A nanobody against an alpha/beta hydrolase fold protein

The starting design was a 123-residue nanobody that sat across one helix and the neighbouring loops of its target, an alpha/beta hydrolase fold domain-containing protein from the Terrabacteria group. Every structure and binding outcome here came from computation, not experiment.

Target sequence: MRIDVRTDGGRPIYTITPTLSSPVGSVVYAHGGGWVNEIALQHWQLAAQIAAESATVVSLPISPLVPFGTAAEVTERVAALVVENRERYGPTCLAGDSAGGQIGLSTALALRDDGIALPVTVLISPAVDLSWSNPRIPEVQPTDPWLGVPGGQVLSDLWRGDRELTDPVVSPLFGDFAGLGPLTVLTGTRDVLNPDAHLLVAKARAAGVEVAFTEIAGQLHVYPLLPTREGARARRVIVAALREVVRRP

Starting nanobody: QLQLVESGGGLVQAGGSLRLSCTASGFTIYMGWFRQGPGKEREFVASITGGGSFTNYADSVKGRFTISRDNAKNTLYLQMNSLKSEDTAVYYCAAEELPRGLFFLKLGKWAYWGKGTRVTVSS

Predicted starting complex, target first:
């Protein structure tokens, strides 16, 4: 694989190009990490697997982090990158995990508003309601060894910038889903973001959106990124979803 | 270095009200109030996020106390209503570090503390 980098607005965009196959499309991958952490090895590994196994050019925008970055700023820049990749590489999808799922879904809604329905948006344990108001979260919190609601609230309040927490650019769950392209959603059950993933799936389906939903009992936050049997199976689901849609005539 | 200075403590009758202030030397991402009553350990009272969107209260003060902040003045407030004798304590302003860690979005520790302001509730 070839990795290239360019600067956009003072922030790097990495592009992974497969060298053993001709690319048939593109994926813009928004990495997770609570809007506060830099891209991690697991994000690189998934992006490389997507590029190789779905025959896609994968773009990794390294978005500004809290307290310097905001949802509105980053959504605008990621949407522009998707438009650019559609022109350059053909069929272009979004994918994102956790905080990157928030970015991905809010971006997909913004693009829909501009008349663009993506072939698929892949959401891995996504954050979709930054108000943390789902009444099922307290039932799940004791089972989640990794995420804490208070930390999520602090980060959400920084990420929203000057927008309300219920603005769809911050919390895409509050958006209108009519006309949105297909979704692939993956979640474990030991994850404080799981209850909102269920609300997302129900709302999207009620609006006529095709949703492929994978939920695995006992799995942790972002289990598709983990070096486990269940993680490997989930990564194959992700690759298959992306590969299928970029090969469509 | 972040500095926190409390003010507004004093003597008040039971059932009365008092407003505490805490001035920070800079912007803080997460702030709170703690208190230490006579012969007791320091306990959590209330907290607020940097933009003010999320607040949390100890059960003993819910409905009576209100935390707020004015970011233009770098000032945290605690409005205390319906005061009880058991609210008598030294009240401390505190601030936390930004939460960090891959796949772990938990709060850090309360890293910064003021010197406290004394509240006495008379019967």
């Amino acid at each position: 694989m070839r990795i290239d980098v360019r600067t956009d607005g003072g922030r790097p965009i990495y592009t992974i190009t497969p060298t053993l196959s001709s690319p048939v499309g593109s994926v813009v991958y928004a990495h997770g990490g609570g809007w506060v952490n830099e891209i991690a090895l697991q994000h690189w590994q998934l992006a490389a697997q997507i590029a190789a196994e779905s025959a896609t050019v994968v773009s990794l925008p390294i978005s500004p982090l809290v307290p310097f970055g905001t949802a509105a700023e980053v959504t605008e820049r990621v949407a522009a990158l998707v438009v650019e990749n559609r022109e350059r590489y053909g069929p272009t999808c979004l994918a994102g995990d956790s905080a990157g799922g928030q970015i991905g879904l809010s971006t997909a809604l913004a693009l829909r508003d501009d008349g663009i329905a993506l072939p698929v948006t892949v959401l891995i344990s996504p954050a979709v309601d930054l108000s943390w108001s789902n009444p099922r979260i307290p039932e799940v919190q004791p089972t989640d060894p990794w995420l804490g609601v208070p930390g999520g609230q602090v980060l959400s309040d920084l990420w929203r910038g000057d927008r309300e927490l219920t603005d769809p650019v911050v919390s895409p769950l509050f958006g209108d889903f009519a006309g949105l392209g297909p979704l692939t959603v993956l979640t474990g059950t030991r994850d404080v973001l799981n209850p909102d993933a269920h609300l997302l799936v129900a709302k999207a389906r009620a609006a006529g959106v095709e949703v492929a939903f994978t939920e695995i009992a006992g799995q942790l936050h972002v289990y598709p990124l983990l070096p486990t049997r269940e993680g490997a199976r989930a990564r194959r689901v992700i690759v298959a979803a992306l590969r299928e849609v970029v090969r469509r005539p | 270095q972040l500095q926190l200075v409390e003010s507004g403590g004093g003597l008040v009758q039971a059932g009365g009200s008092l407003r505490l202030s805490c001035t920070a030397s800079g912007f803080t991402i997460y702030m709170g109030w703690f208190r230490q009553g006579p012969g007791k350990e320091r306990e959590f009272v209330a907290s607020i996020t940097g933009g003010g969107s999320f607040t949390n209260y100890a059960d003993s003060v819910k409905g009576r106390f209100t935390i707020s902040r004015d970011n233009a003045k770098n000032t945290l407030y605690l409005q205390m209503n319906s005061l009880k004798s058991e609210d008598t304590a030294v009240y401390y302003c505190a601030a936390e570090e930004l939460p960090r860690g891959l796949f772990f979005l938990k709060l850090g520790k309360w890293a910064y503390w003021g010197k406290g302001t004394r509240v006495t509730v008379s019967s």

Residues are numbered sequentially along each chain, not by an antibody scheme. Binder residues T49, G51, G52 and S53 hydrogen-bonded to D157 on the target helix, and binder F54 lay against target S131, W132, Q153, D157 and L165. The helix's nonpolar V154, L155 and L158 were covered by binder residues including F27, I29, Y30 and P99. Further along the binder, G101 hydrogen-bonded to target N37 and F103 reached target W146.

The first candidate replaced R with K at position 100. Predicted binding was essentially unchanged. The arginine had only grazed target N37, and the lysine found no lasting partner, so there was probably little at stake in exchanging one positive side chain for another. The starting design remained the running best.

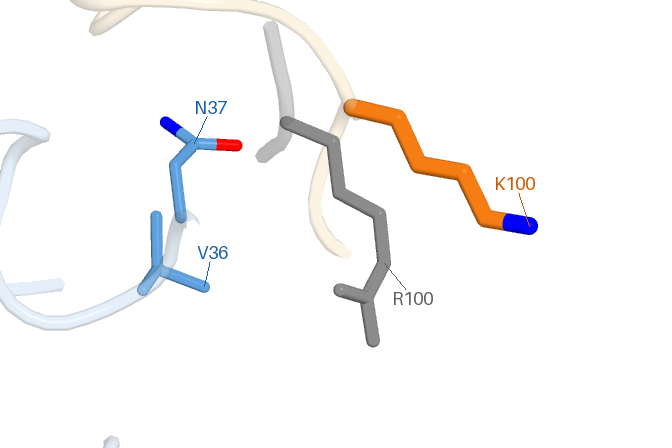
R to K at position 100, with the old side chain in gray, the new one in orange and target V36 and N37 in blue. The close-ups each come from a single predicted structure, whose polar contacts are dashed; the text follows the consensus of the predictions, so the two can differ.

The next candidate combined G to Y at position 50 with L to Y at position 102. It outperformed the running best in predicted binding, and both replacements were carried forward. Where the glycine had merely brushed target D157, Y50 rested on target L158, which binder F27 no longer touched. Position 102 gave up its contact with target A40 and gained no steady substitute. Covering a nonpolar leucine with an aromatic ring was a plausible source of the gain, although neither replacement was tested alone.

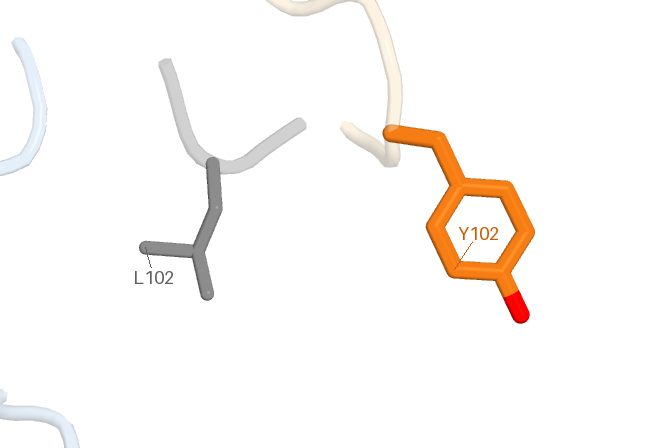
L to Y at position 102, with the old binder laid onto the new pose and no target residue near enough to draw.

The consequence of T to I at position 49 was greatly weakened predicted binding. The threonine had fitted against target V154 and D157 and hydrogen-bonded to the latter, whereas the variant could not be placed reliably on the target. Isoleucine is bulkier and has no hydroxyl, so it may have crowded the aspartate while depriving it of a polar partner.

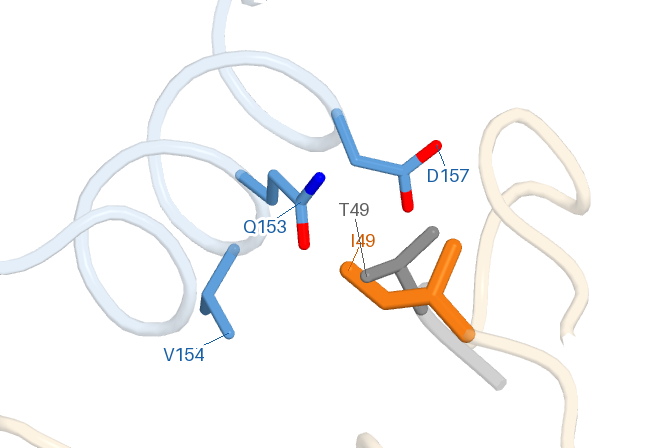
T to I at position 49, with target Q153, V154 and D157.

Replacing F with W at position 27 amounted to a neutral change in the predictions and was not kept. Both rings leaned on target P67, which suggested that the larger one had no additional surface to cover.

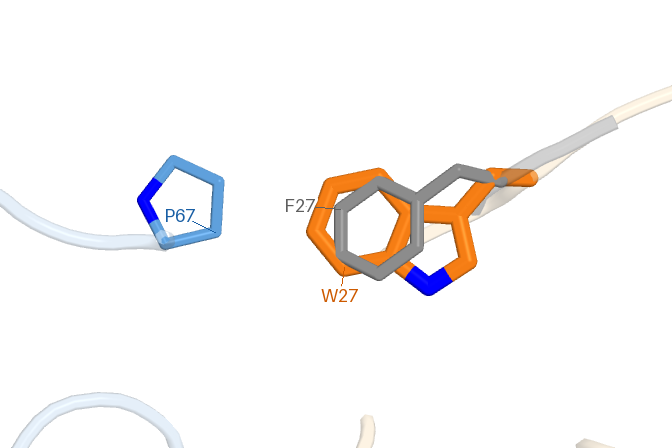
F to W at position 27, with target P67.

After F to E at position 27 and F to H at position 54, predicted binding was sharply reduced. The glutamate did not hold the contact with target P67. The histidine stayed against target Q153 and L165 and hydrogen-bonded to the backbone of target S131, but no longer lay on D157. Nearby, binder G52 and S53 lost hydrogen bonds to target D157 and R160 respectively, while binder Y50 and N56 gained bonds to the helix. The new polar contacts apparently did not make up for the lost packing, though the blame could not be assigned to either replacement.

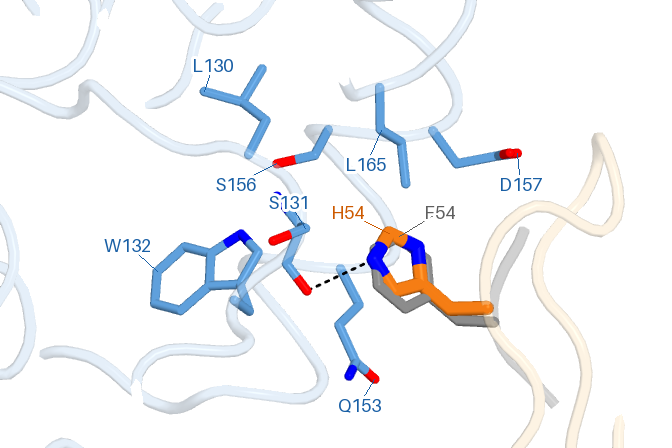
F to H at position 54, with target residues including S131, Q153, D157 and L165.

The candidate with F to S at position 104 roughly matched the running best in modelled binding and was not adopted. The phenylalanine had only skimmed target W146, L147 and G148, and the serine skimmed W146 alone, so the ring probably contributed little in this design. Binder Y102 picked up packing and a hydrogen bond with target H43, without a net benefit.

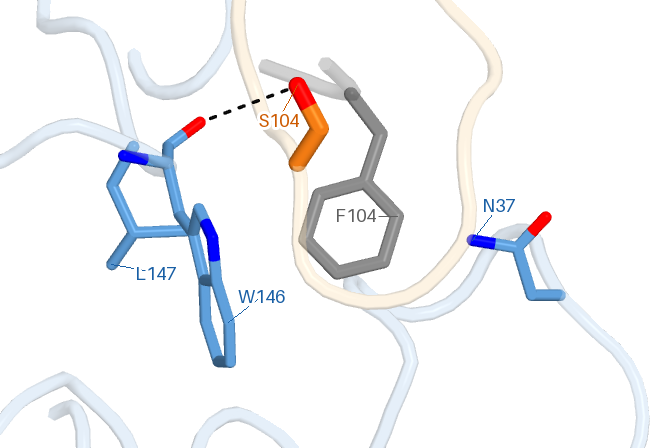
F to S at position 104, with target N37, W146 and L147.

Combining S to Y at position 53, F to T at position 54 and K to L at position 106 resulted in much weaker predicted binding. No dependable bound arrangement emerged. S53 had hydrogen-bonded to target D157 and R160, and F54 had covered the adjacent surface, while K106 had made only glancing contact around target W146. Disruption at positions 53 and 54 was therefore the likelier explanation.

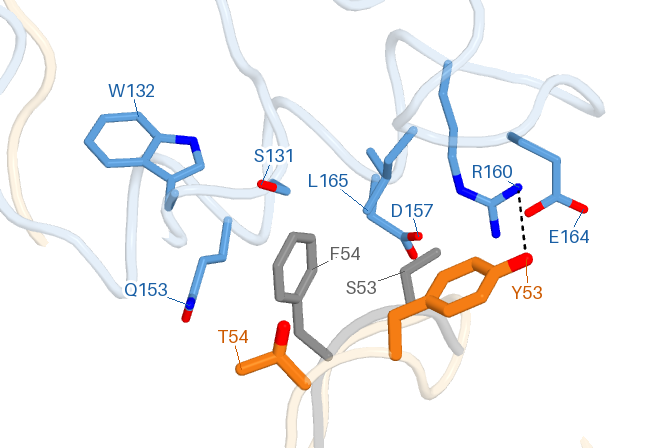
S to Y at position 53 and F to T at position 54, with target residues including Q153, D157, R160 and L165.

Taken together, T to S at position 49 and R to W at position 100 were a large predicted setback. The serine kept the hydrogen bond to target D157 but lost the contact with V154. The tryptophan retained the arginine's contact with target V36 and added P67. Elsewhere, binder P99 left target L155, and binder F103 reached target G33. Alongside the isoleucine result, this hinted that position 49 needed both threonine's hydroxyl and its methyl group, although the tryptophan may also have been costly.

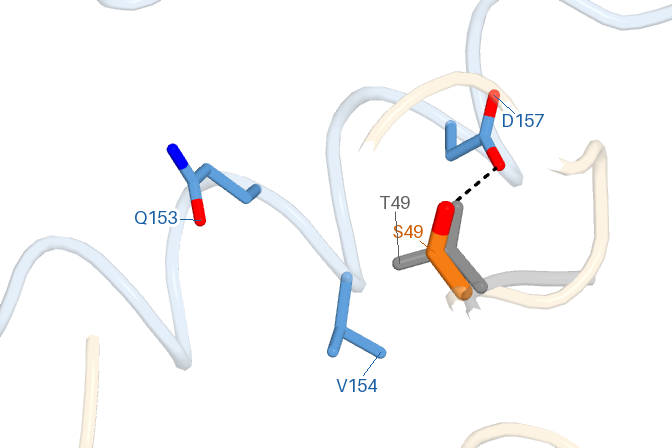
T to S at position 49, with target Q153, V154 and D157.

Following S to K at position 53 and L to Q at position 105, computed binding was reduced. The lysine formed a salt bridge with target E164, but it lost serine's side-chain hydrogen bonds to target D157 and R160 and brought a positive charge close to that arginine. L105 had touched target L147, G151 and L155, with a backbone hydrogen bond to G151, and the glutamine kept only the L155 contact. Charge repulsion, lost hydrogen bonds and thinner nonpolar packing could each have contributed.

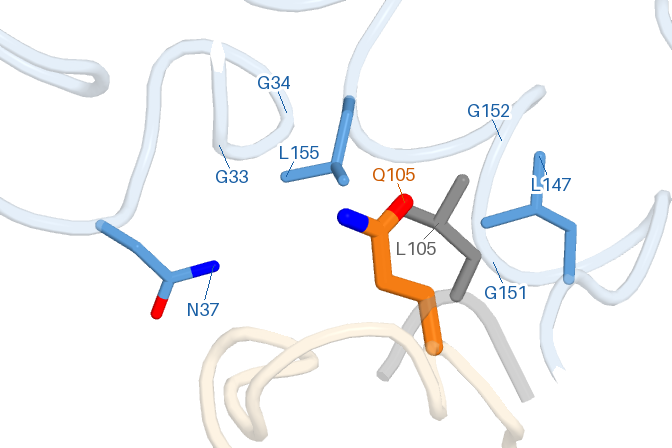
L to Q at position 105, with target residues including L147, G151 and L155.

The candidate with G to L at position 51 was predicted to outperform the running best and took its place. The backbone hydrogen bonds to target D157 and R160 survived, and the new side chain settled against both residues and target G161. Binder Y50 also gained a backbone hydrogen bond to D157, and binder Y102 met target V222. Leucine seemed to add buried surface without disturbing the polar network beneath it.

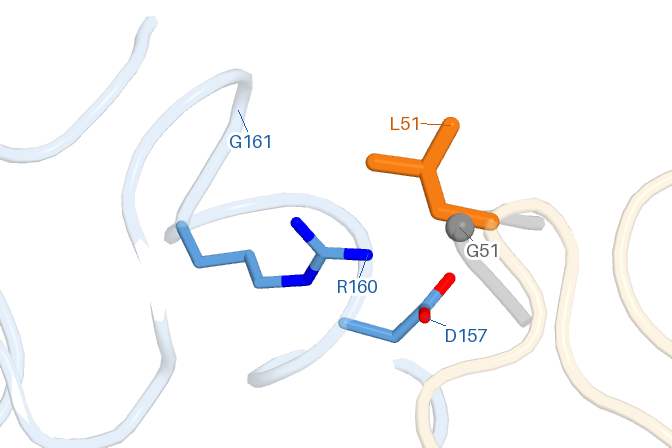
G to L at position 51, with target D157, R160 and G161.

The joint consequence of Y to E at position 30, L to N at position 51 and K to Q at position 106 was greatly weakened modelled binding. Position 30 lost its hold on target V154. The asparagine hydrogen-bonded to target D157 and touched L158, but the leucine's packing and backbone bonds were gone, as were the bonds from binder T49 and Y50 to D157. The glutamine stayed on target W146, L147 and G148, much as the lysine had. The likely costs were a charge beside a nonpolar valine and a disrupted network around D157.

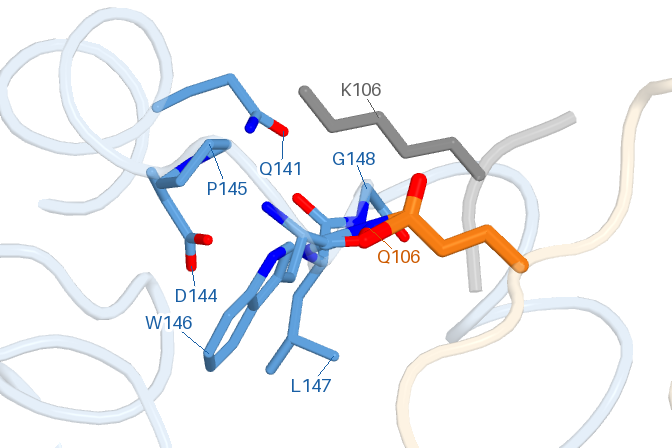
K to Q at position 106, with target residues including D144, W146, L147 and G148.

As a set, F to L at position 54, G to L at position 101 and L to H at position 107 were a major setback in the predictions. F54 had spanned the patch from target W132 to L165, G101 had bonded through its backbone to target N37, and L107 had rested on target P150 and G151. The variant's placement was too uncertain to show which change mattered.

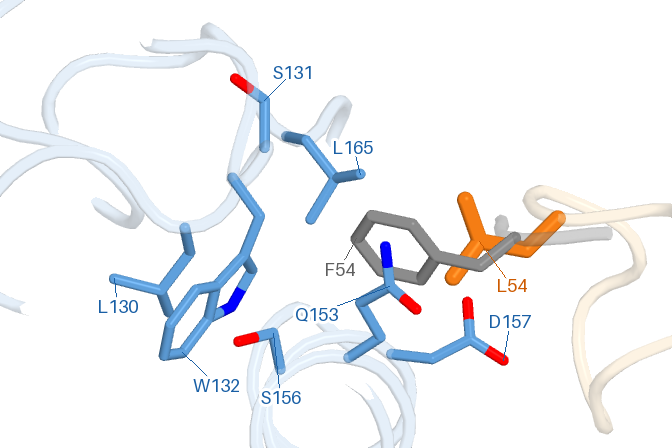
F to L at position 54, with target residues including S131, W132, Q153 and L165.

With Y to L at position 30, Y to L at position 102 and K to Y at position 106, predicted binding improved, and this candidate became the running best. L30 preserved the contact with target V154, consistent with that site accepting either an aromatic or an aliphatic partner. Position 102, however, lost its packing with target G33 and V222 and a hydrogen bond to target D97. Position 106 lost its contacts with the target loop from D144 to G148. Neither new residue at those positions had a steady partner, so the contacts did not explain the gain.

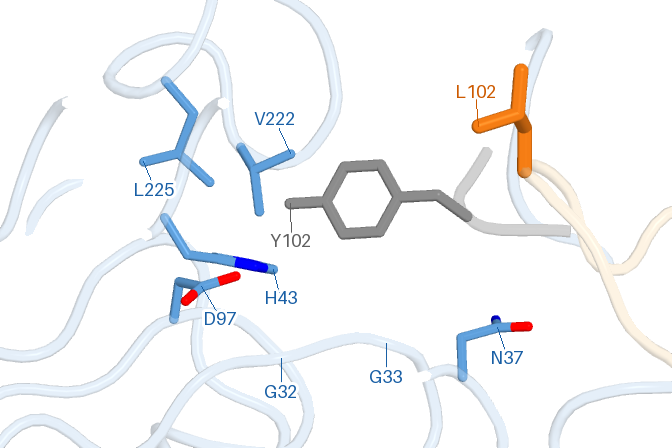
Y to L at position 102, with target residues including G33, H43, D97 and V222.

A candidate carrying F to L at position 54, G to Y at position 101 and F to Q at position 104 fell far below the running best in predicted binding. It had no trustworthy position on the target. The replacements removed the broadly packed F54 ring, added bulk where the G101 backbone met target N37, and put a polar residue where F104 had by then settled against target G34, L147 and L155. The earlier setback involving positions 54 and 101 pointed to that pair without separating them.

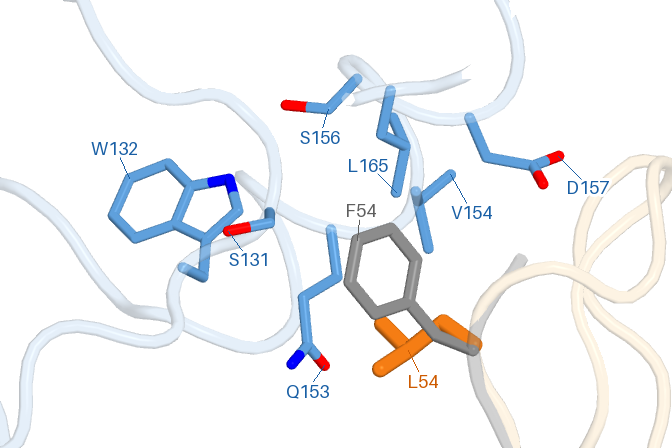
F to L at position 54, with the variant laid onto the earlier design's pose near target residues including W132, Q153, D157 and L165.

The overall best design carried Y to L at position 30, G to Y at position 50, G to L at position 51 and K to Y at position 106, with position 102 back at its original leucine. Its predicted binding was far better than that of the start, and its interface was modelled with confidence.

Final nanobody: QLQLVESGGGLVQAGGSLRLSCTASGFTILMGWFRQGPGKEREFVASITYLGSFTNYADSVKGRFTISRDNAKNTLYLQMNSLKSEDTAVYYCAAEELPRGLFFLYLGKWAYWGKGTRVTVSS

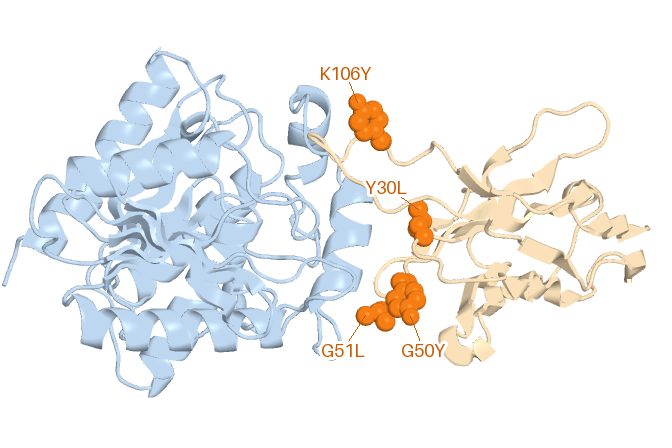
The whole final complex, with the target in pale blue, the binder in pale orange and the side chains that differ from the start as orange spheres.

Overall, the predictions favored a binder whose residues 49 to 54 surrounded target D157 and R160 with hydrogen bonds and added packing around them. That meant threonine at 49, leucine at 51, a small hydroxyl side chain at 53 and phenylalanine at 54, with only the first two supported by single replacements. They also favored uncharged, largely nonpolar cover for target V154, L155 and L158, supplied by binder L30, P99, I29 and Y50. Binder positions 27, 100 and 104 tolerated the single changes tried. The clearest thing to avoid was isoleucine at 49. On the evidence of combined replacements, the predictions also disfavored losing F54, glutamate at 27 or 30, asparagine at 51, large or positive side chains at 53, bulk at 101 and glutamine at 105.